The target is a bacterial type II toxin-antitoxin toxin of the RelE/ParE family: MKRVRFYPDAELELTDALQWYAHKKEGLDAEFMHCIDEALSRIVQNPFLFPLSLKKTRKTLVRKFPYIIYYAVGAEEIMIVAVFHTKRDPKHWQRRE

The starting design is an 82-residue minibinder: EIRYGPRYERIQLRWAVSYLGRMLAKGREEYAEAYDRAAELLAEAERLEASRIRDRRRARRLEEEAQEFLADFREAIRRELQ

A model of the two together, with the target as the first chain:
Amino acid sequence: MKRVRFYPDAELELTDALQWYAHKKEGLDAEFMHCIDEALSRIVQNPFLFPLSLKKTRKTLVRKFPYIIYYAVGAEEIMIVAVFHTKRDPKHWQRRE
Amino acid sequence: EIRYGPRYERIQLRWAVSYLGRMLAKGREEYAEAYDRAAELLAEAERLEASRIRDRRRARRLEEEAQEFLADFREAIRRELQ
Repeated sequence: MKRVRFYPDAELELTDALQWYAHKKEGLDAEFMHCIDEALSRIVQNPFLFPLSLKKTRKTLVRKFPYIIYYAVGAEEIMIVAVFHTKRDPKHWQRRE
Repeated sequence: EIRYGPRYERIQLRWAVSYLGRMLAKGREEYAEAYDRAAELLAEAERLEASRIRDRRRARRLEEEAQEFLADFREAIRRELQ
């Protein structure tokens, strides 16, 4: 089983997002963290499921939130390269029930 | 079971301390032990990160203890969100 590691920039991006949601509304940071965990679980279960993007990275959307996780698959580990806010159609950022 | 590196563990521990601290500030005293545990684990993680000498035994012990705490914590939070 591959270990999940974060690049320093991805760590900062995730930390900043958590702080933002914590200040925006009570409980929103917990929901965001839950959705991040879900996305990481999907990546680990099927590392090659999502298509390649530039620089030999793959990407997946974070459910319910306007964030994309970019990652690369190595021999021993999965590297989380970036956690970026998306600029896509606002309806893709709607909370989903 | 997913194995995370020390960066994600620190992110989760920092978040846990922040979340639990907010709960205590609101009078939810049932979170006091969890807060103390999260703070203890975070402090050890920060010390190991700052250290110039790698201590493999301490790092492995921290990883195991943090993963156990965070798994229980995430499950408890997940139930709260339902």

The site spans the target's first strand (R3 to F6), the helix carrying E11 and L14, and the helix running from D29 to V44. The binder lays its N-terminal loop along the strand and meets the helices with its own first and third helices. All structures and binding effects here are a model's estimates, presumably reasonable but never measured. Each mutant is made from, and compared with, the best design so far, called the template.

What does Y8->D/E63->S do? Binder Y8 nestles among target F6, L14, M33, I36 and L40 and hydrogen-bonds to D37, while binder E63 forms a salt bridge with target R3. The pair is predicted to be harmful. D8 reaches only target R5 and F6, and S63 leaves the interface. A small, charged side chain probably serves this hydrophobic patch poorly, though the lost bridge may also matter.

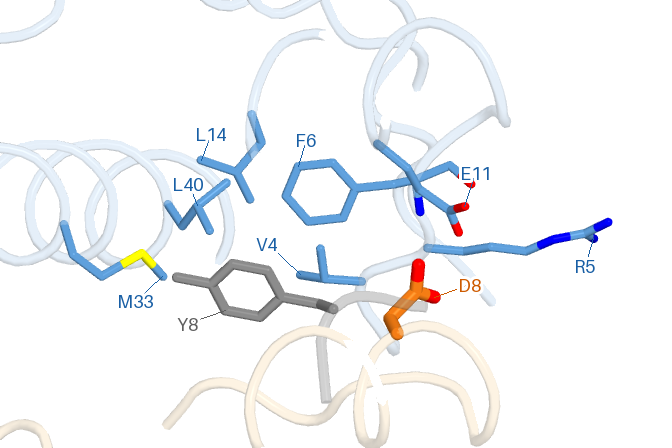
Y8->D near target F6, L14, M33 and L40, with the old side chain gray, the new one orange and target residues blue. Only one of the repeated predictions is pictured each time, with dashes for its possible hydrogen bonds; the discussion ignores those that don't recur across predictions.

How does R7->Q/R22->K/L81->Y fare? Binder R7 touches target F6 and P8 and pairs with E11, binder R22 pairs with target D29, and binder L81 rests on target A30 and E31. Predicted affinity falls. Q7 holds E11 by a hydrogen bond alone, K22 hardly reaches D29, and Y81 moves over to target E26 and G27. Backbone hydrogen bonds to the target strand also disappear, and the blame cannot be assigned to one edit.

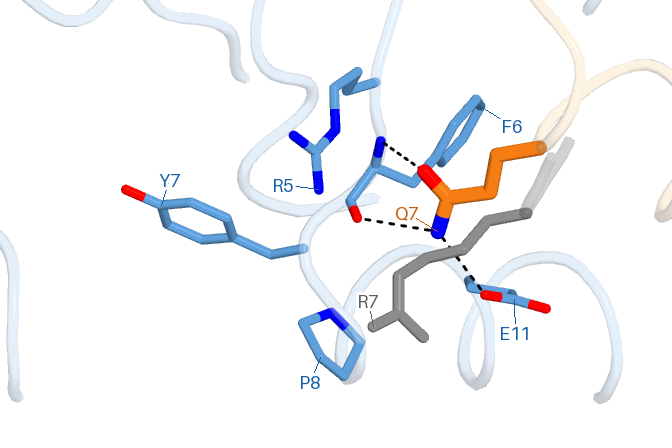
R7->Q beside target F6, P8 and E11.

What about E1->P/Y4->E/I11->R? Binder E1 grazes target M1, binder Y4 covers target V4 and L40, and binder I11 lies against target E11 and L14. This mutant is predicted to bind more weakly. The binder settles in a different position, with P1 and E4 off the target, R11 against target E11, L12 and T15, and a backbone bond to V4 gone. Putting charges where two side chains met nonpolar surface is a likely cause.

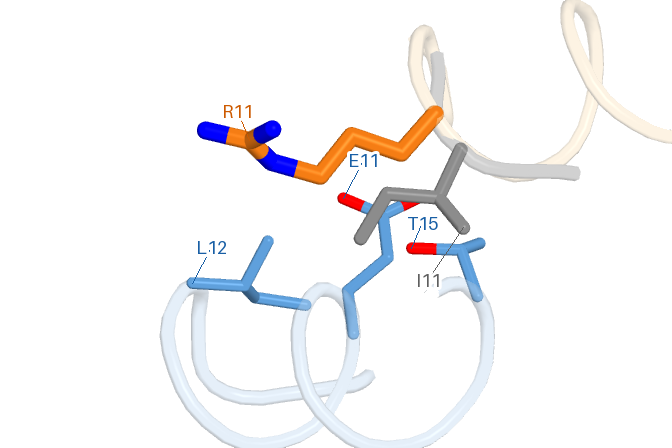
I11->R near target E11, L12 and T15, with the old binder laid onto the new pose.

Where does E1->W/Q12->M/K26->E lead? Besides E1 at the fringe, this changes binder Q12, which touches target M33, and binder K26, which forms a salt bridge with target E26. The mutant scores below the template. W1 and M12 keep much the same contacts, but the binder's new glutamate sits close to target E26. Turning attraction into repulsion is a plausible explanation, although binder R7 also lets go of target F6 and P8.

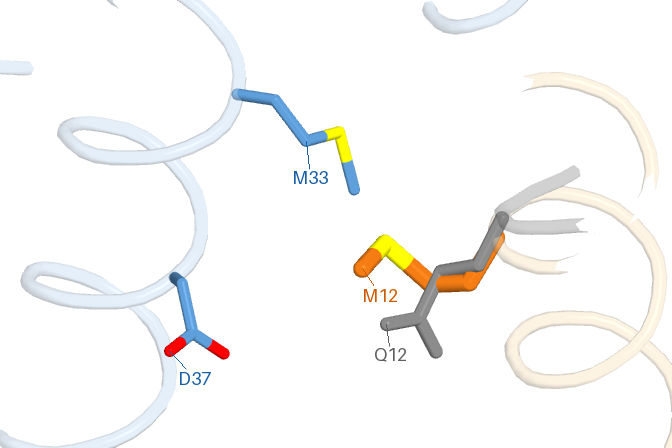
Q12->M near target M33 and D37.

What happens with E1->K/R7->G? Binder E1 only brushes target M1, whereas binder R7 engages target F6, P8 and E11. The edits are predicted to be harmless, with no gain to justify keeping them. G7 scarcely meets E11, and the salt bridges from binder R14 and E63 vanish too. Despite its many contacts, R7 appears dispensable in this setting.

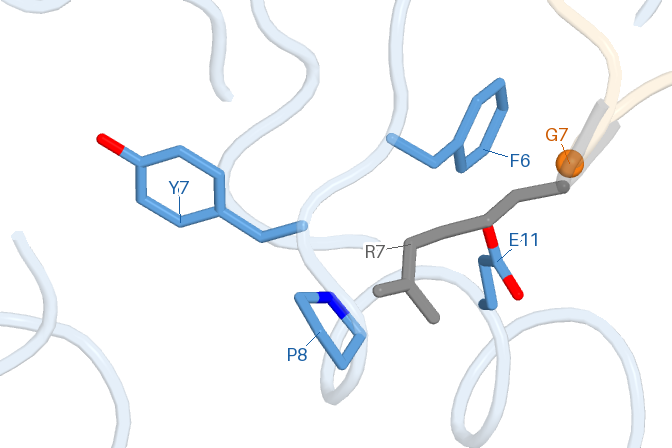
R7->G beside target F6, P8 and E11.

Does M23->V/I77->A make a difference? Binder M23 and I77 make only glancing contact, with target E26 and A30 respectively. Predicted affinity is about the same, and the template stays. V23 is clear of the target and A77 still skims A30, so there was probably little to lose by shortening them.

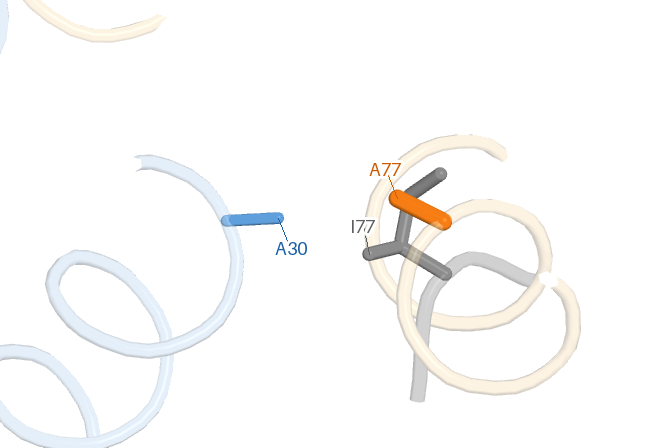
I77->A near target A30.

What comes of Y8->A/Y19->H? Binder Y8 fills the hydrophobic patch around target F6 and L40, and binder Y19 leans on target A30. Predicted affinity is lower. A8 retains only F6, and H19 leaves A30 for a faint contact with target D29. As with aspartate, a small residue at position 8 probably leaves the patch uncovered, though the histidine may share the cost.

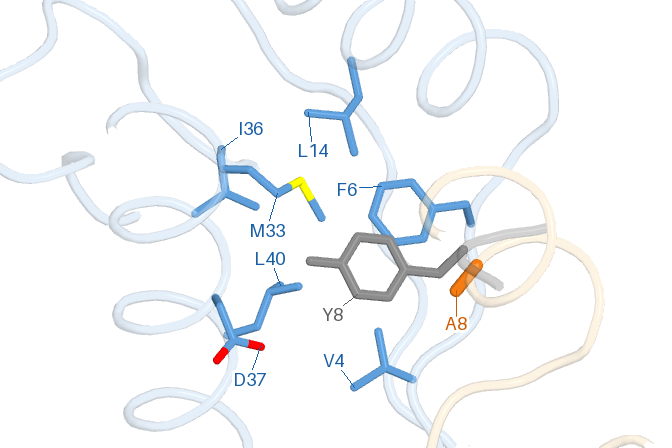
Y8->A among target F6, L14, M33, I36, D37 and L40.

How does R3->H/K26->P compare? Binder R3 bonds backbone to backbone with target V4, and binder K26 pairs with target E26. The mutant scores level with the template and is set aside. H3 preserves the backbone bond and touches target R3, while P26 makes no lasting contact. The E26 bridge thus seems optional, which suggests that facing it with a like charge costs more than leaving it unpaired.

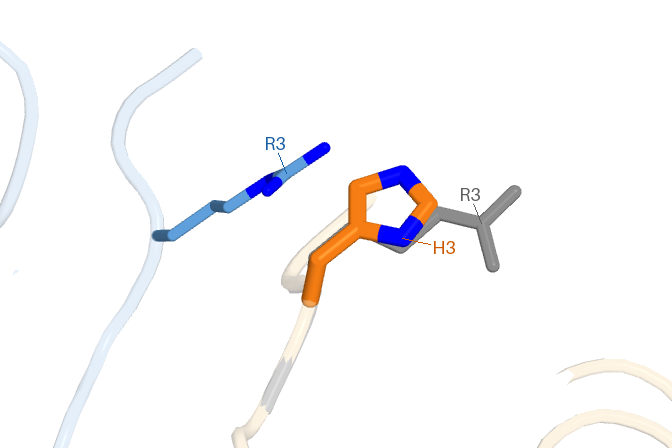
R3->H next to target R3.

What is the effect of Y8->L/W15->Q? Binder Y8 occupies the hydrophobic patch, and binder W15 spreads over target L18, D29, A30 and M33, hydrogen-bonding to D29. The combination is predicted to be very harmful. The binder can no longer be placed reliably, so its new contacts are unknown. Removing both rings probably strips away much of the interface's nonpolar center.

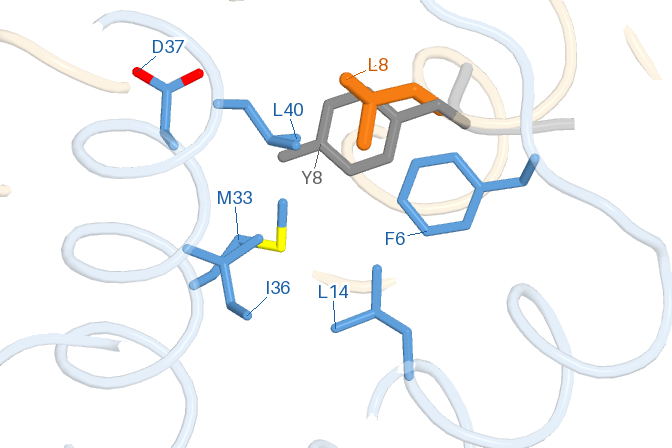
Y8->L with target F6, L14, M33, I36, D37 and L40.

And Q12->L/R74->D? Binder Q12 touches target M33, and binder R74 forms a salt bridge with target D37. Predicted affinity holds steady, so the template is unchanged. L12 only grazes M33, and D74 stays away from the target. This bridge also looks expendable, and the short aspartate may be too far from D37 to repel it much.

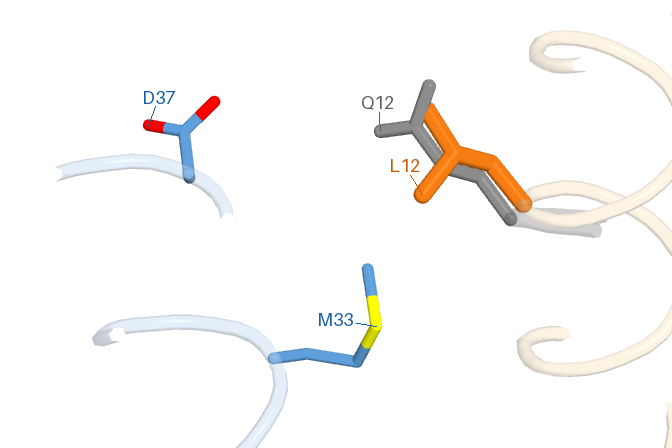
Q12->L near target M33 and D37.

What follows from G5->D/W15->L/D36->E? Binder G5 makes a backbone bond with target V4, binder W15 covers target L18, D29, A30 and M33, and binder D36 lies outside the interface, as does its replacement's position. The mutant is predicted to bind about as tightly as the template and is not kept. D5 retains the V4 bond, touches target R5 and hydrogen-bonds to the backbone of F6. L15 gives up L18 and the hydrogen bond to D29 but still covers A30 and M33. Gains and losses may cancel.

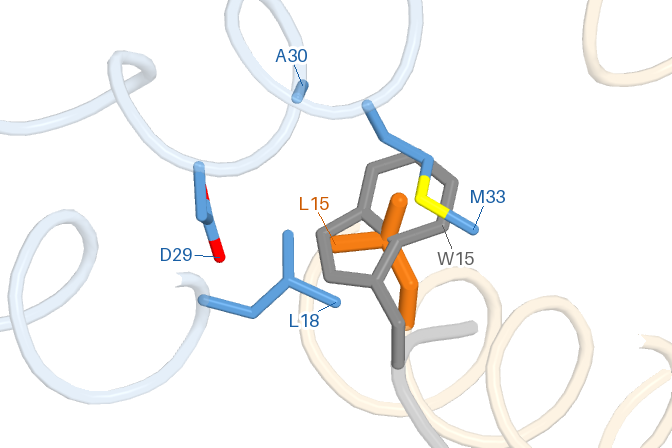
W15->L near target L18, D29, A30 and M33.

What does G5->D/W15->F/I77->L bring? Binder G5 and W15 start with the contacts just described, and binder I77 skims target A30. Predicted affinity rises, and this mutant becomes the template. D5 again adds contacts with target R5 and F6, F15 covers target D29, A30 and M33, and L77 remains marginal. Since the previous mutant also carried D5, that edit alone is unlikely to explain the gain. A flat ring may suit this surface better than leucine does, but a contribution from L77 cannot be excluded.

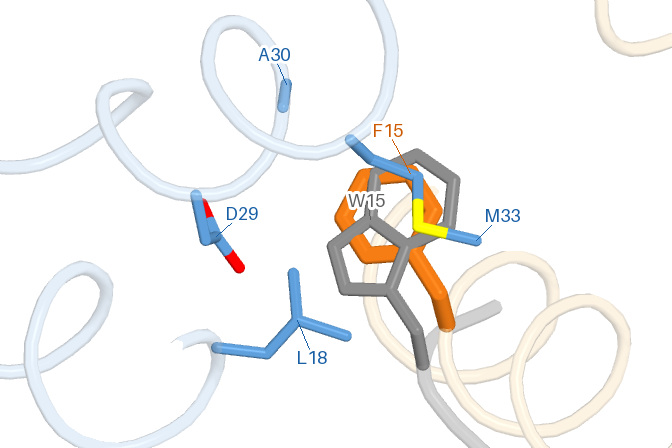
W15->F near target L18, D29, A30 and M33.

How does the template respond to I2->N/R10->Q/R22->I? Binder I2 sits against target V4, S41 and V44, while binder R10 and R22 form salt bridges with target E11 and D29. Predicted affinity falls sharply. No dependable binding arrangement emerges. A hydrophobic anchor and both bridges are removed together, and any of these losses could be responsible.

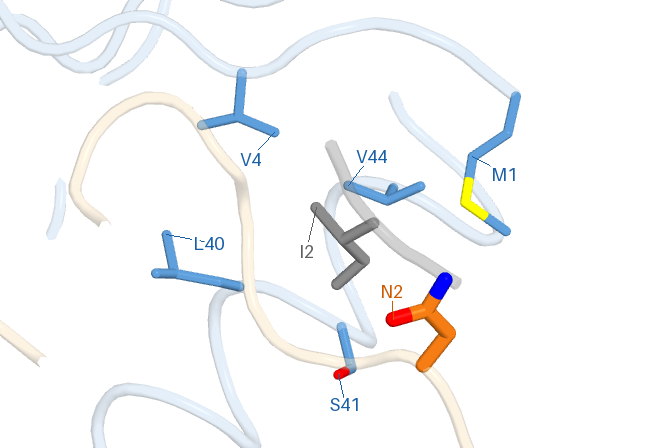
I2->N near target V4, S41 and V44, with the mutant laid onto the template's pose.

What if the edits are I2->V/R10->Q/R22->Y? Again they replace binder I2, against target V4, S41 and V44, and the arginines paired with target E11 and D29. This mutant scores far below the template, and its placement is likewise uncertain. Keeping position 2 hydrophobic is not enough, which points toward the arginines, although valine may simply be too short.

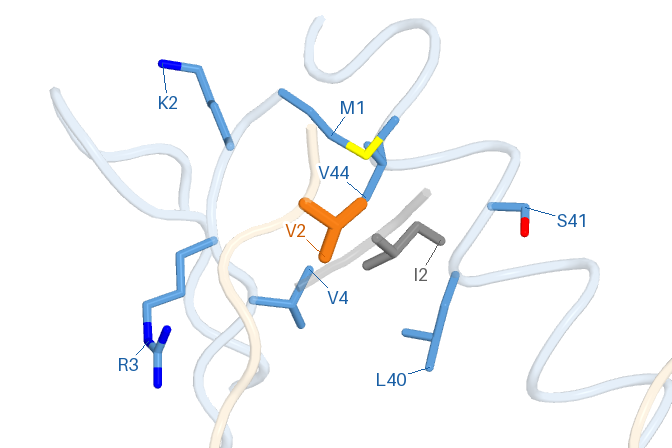
I2->V near target V4, S41 and V44, with the mutant laid onto the template's pose.

What does E1->M/A25->E change? Binder E1 just reaches target M1, and binder A25 has no regular partner on the target. The pair is predicted to be helpful, and both edits join the template. Neither new side chain holds a contact with the target, though binder L81 now touches target E31. The contacts do not really explain the improvement.

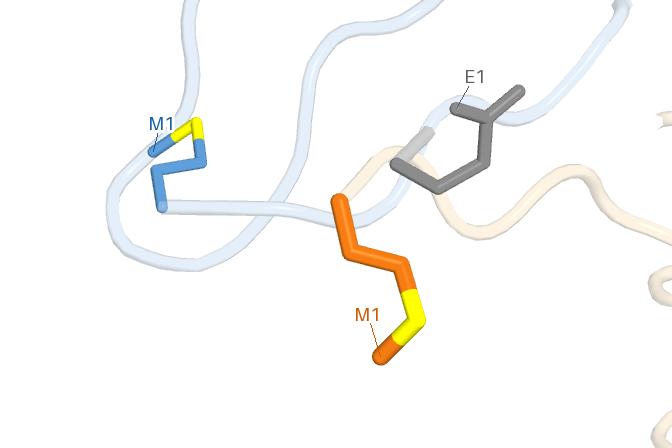
Binder E1->M near the target's M1.

How does D5->F/L81->I turn out? Binder D5 bonds to the backbones of target V4 and F6 and touches R5, while binder L81 lies on target A30, E31 and H34. The mutant is predicted to bind more weakly. F5 loses the strand, binder R3 loses its bond to target V4, and binder I2 leaves target S41 and V44. At the other end, I81 gives up target A30. A bulky ring probably disrupts a strand pairing that accepts glycine or aspartate, though the two edits are not separated.

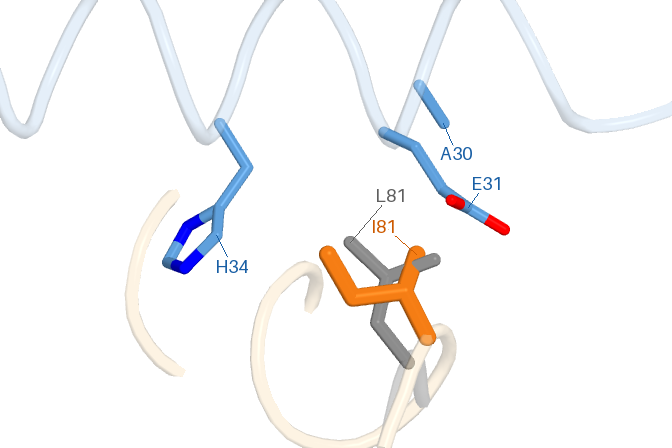
L81->I near target A30, E31 and H34.

What about R47->E/E49->A? Both residues belong to the binder's second helix, away from the target. Predicted affinity is lower. The replacements make no contacts either, so the interface offers no explanation. Altered charge or stability within the binder is one possibility.

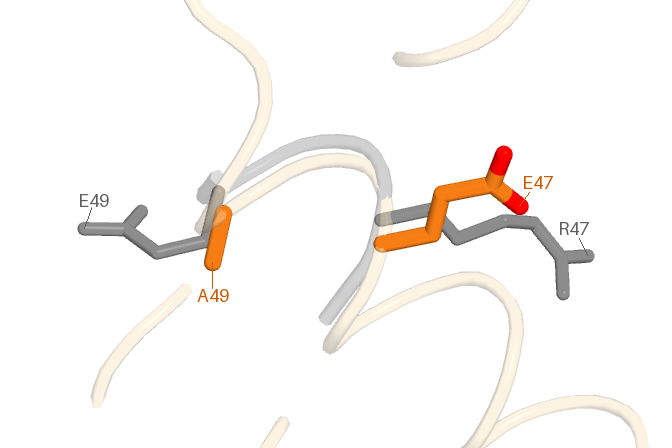
R47->E/E49->A, with no target residue close enough to be drawn.

What is the result of E9->Q/Y19->F? Binder E9 has no persistent target contact, and binder Y19 leans on target A30. The mutant scores above the template and replaces it. Q9 stays off the target, and F19 keeps the A30 contact. Dropping a hydroxyl may suit alanine's nonpolar surface, and dropping a negative charge may suit an acidic site, but neither idea is tested alone.

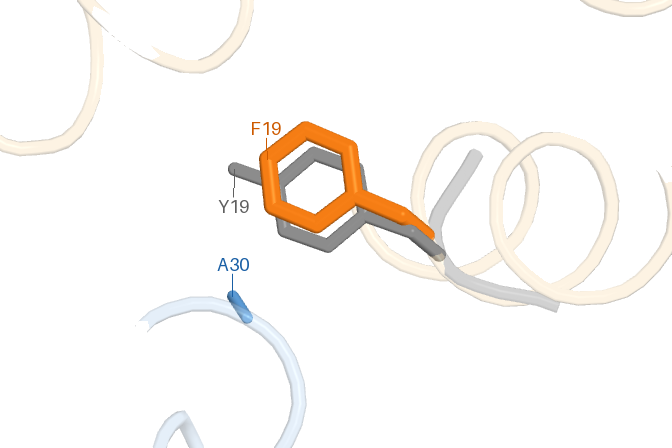
Y19->F beside target A30.

That mutant is the best design overall. It carries E1->M/G5->D/E9->Q/W15->F/Y19->F/A25->E/I77->L and is predicted to bind much more tightly than the starting design, with a confidently modelled interface.

Its sequence is: MIRYDPRYQRIQLRFAVSFLGRMLEKGREEYAEAYDRAAELLAEAERLEASRIRDRRRARRLEEEAQEFLADFREALRRELQ

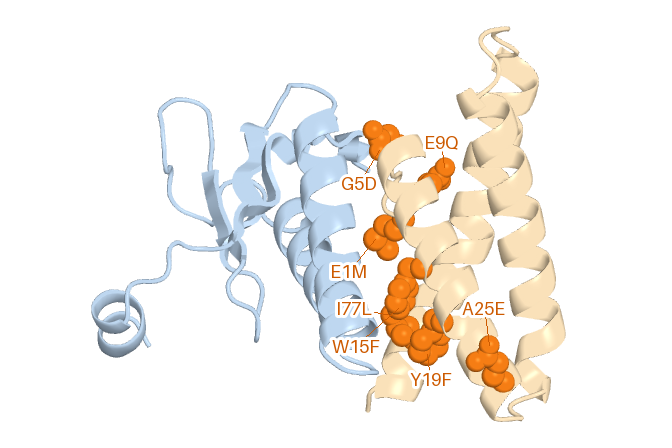
The final complex, with the target pale blue, the binder pale orange and the side chains that differ from the start as orange spheres.

For this target, the predictions favor a binder with an aromatic center. Keep tyrosine at binder position 8, where it covers the patch around target F6, L14 and L40 and hydrogen-bonds to D37, since every mutant that replaces it is predicted to bind more weakly. Position 15 appears to need a hydrophobic side chain over target A30 and M33, and the best design uses phenylalanine both there and at 19. Binder I11 and L81 extend this nonpolar contact.

The predictions also favor an N-terminal loop paired with the target strand, with binder I2 and Y4 against target V4 and its surroundings, and a small residue such as aspartate at 5. Binder R10 and R22, facing target E11 and D29, are worth keeping, whereas R7, K26 and R74 seem more replaceable. Avoid charges at binder positions 4, 8 and 11, bulk at 5, and an acid opposite target E26. Most of these edits were made in groups, so the advice for any one position remains an inference, and even edits far from the target can shift predicted affinity.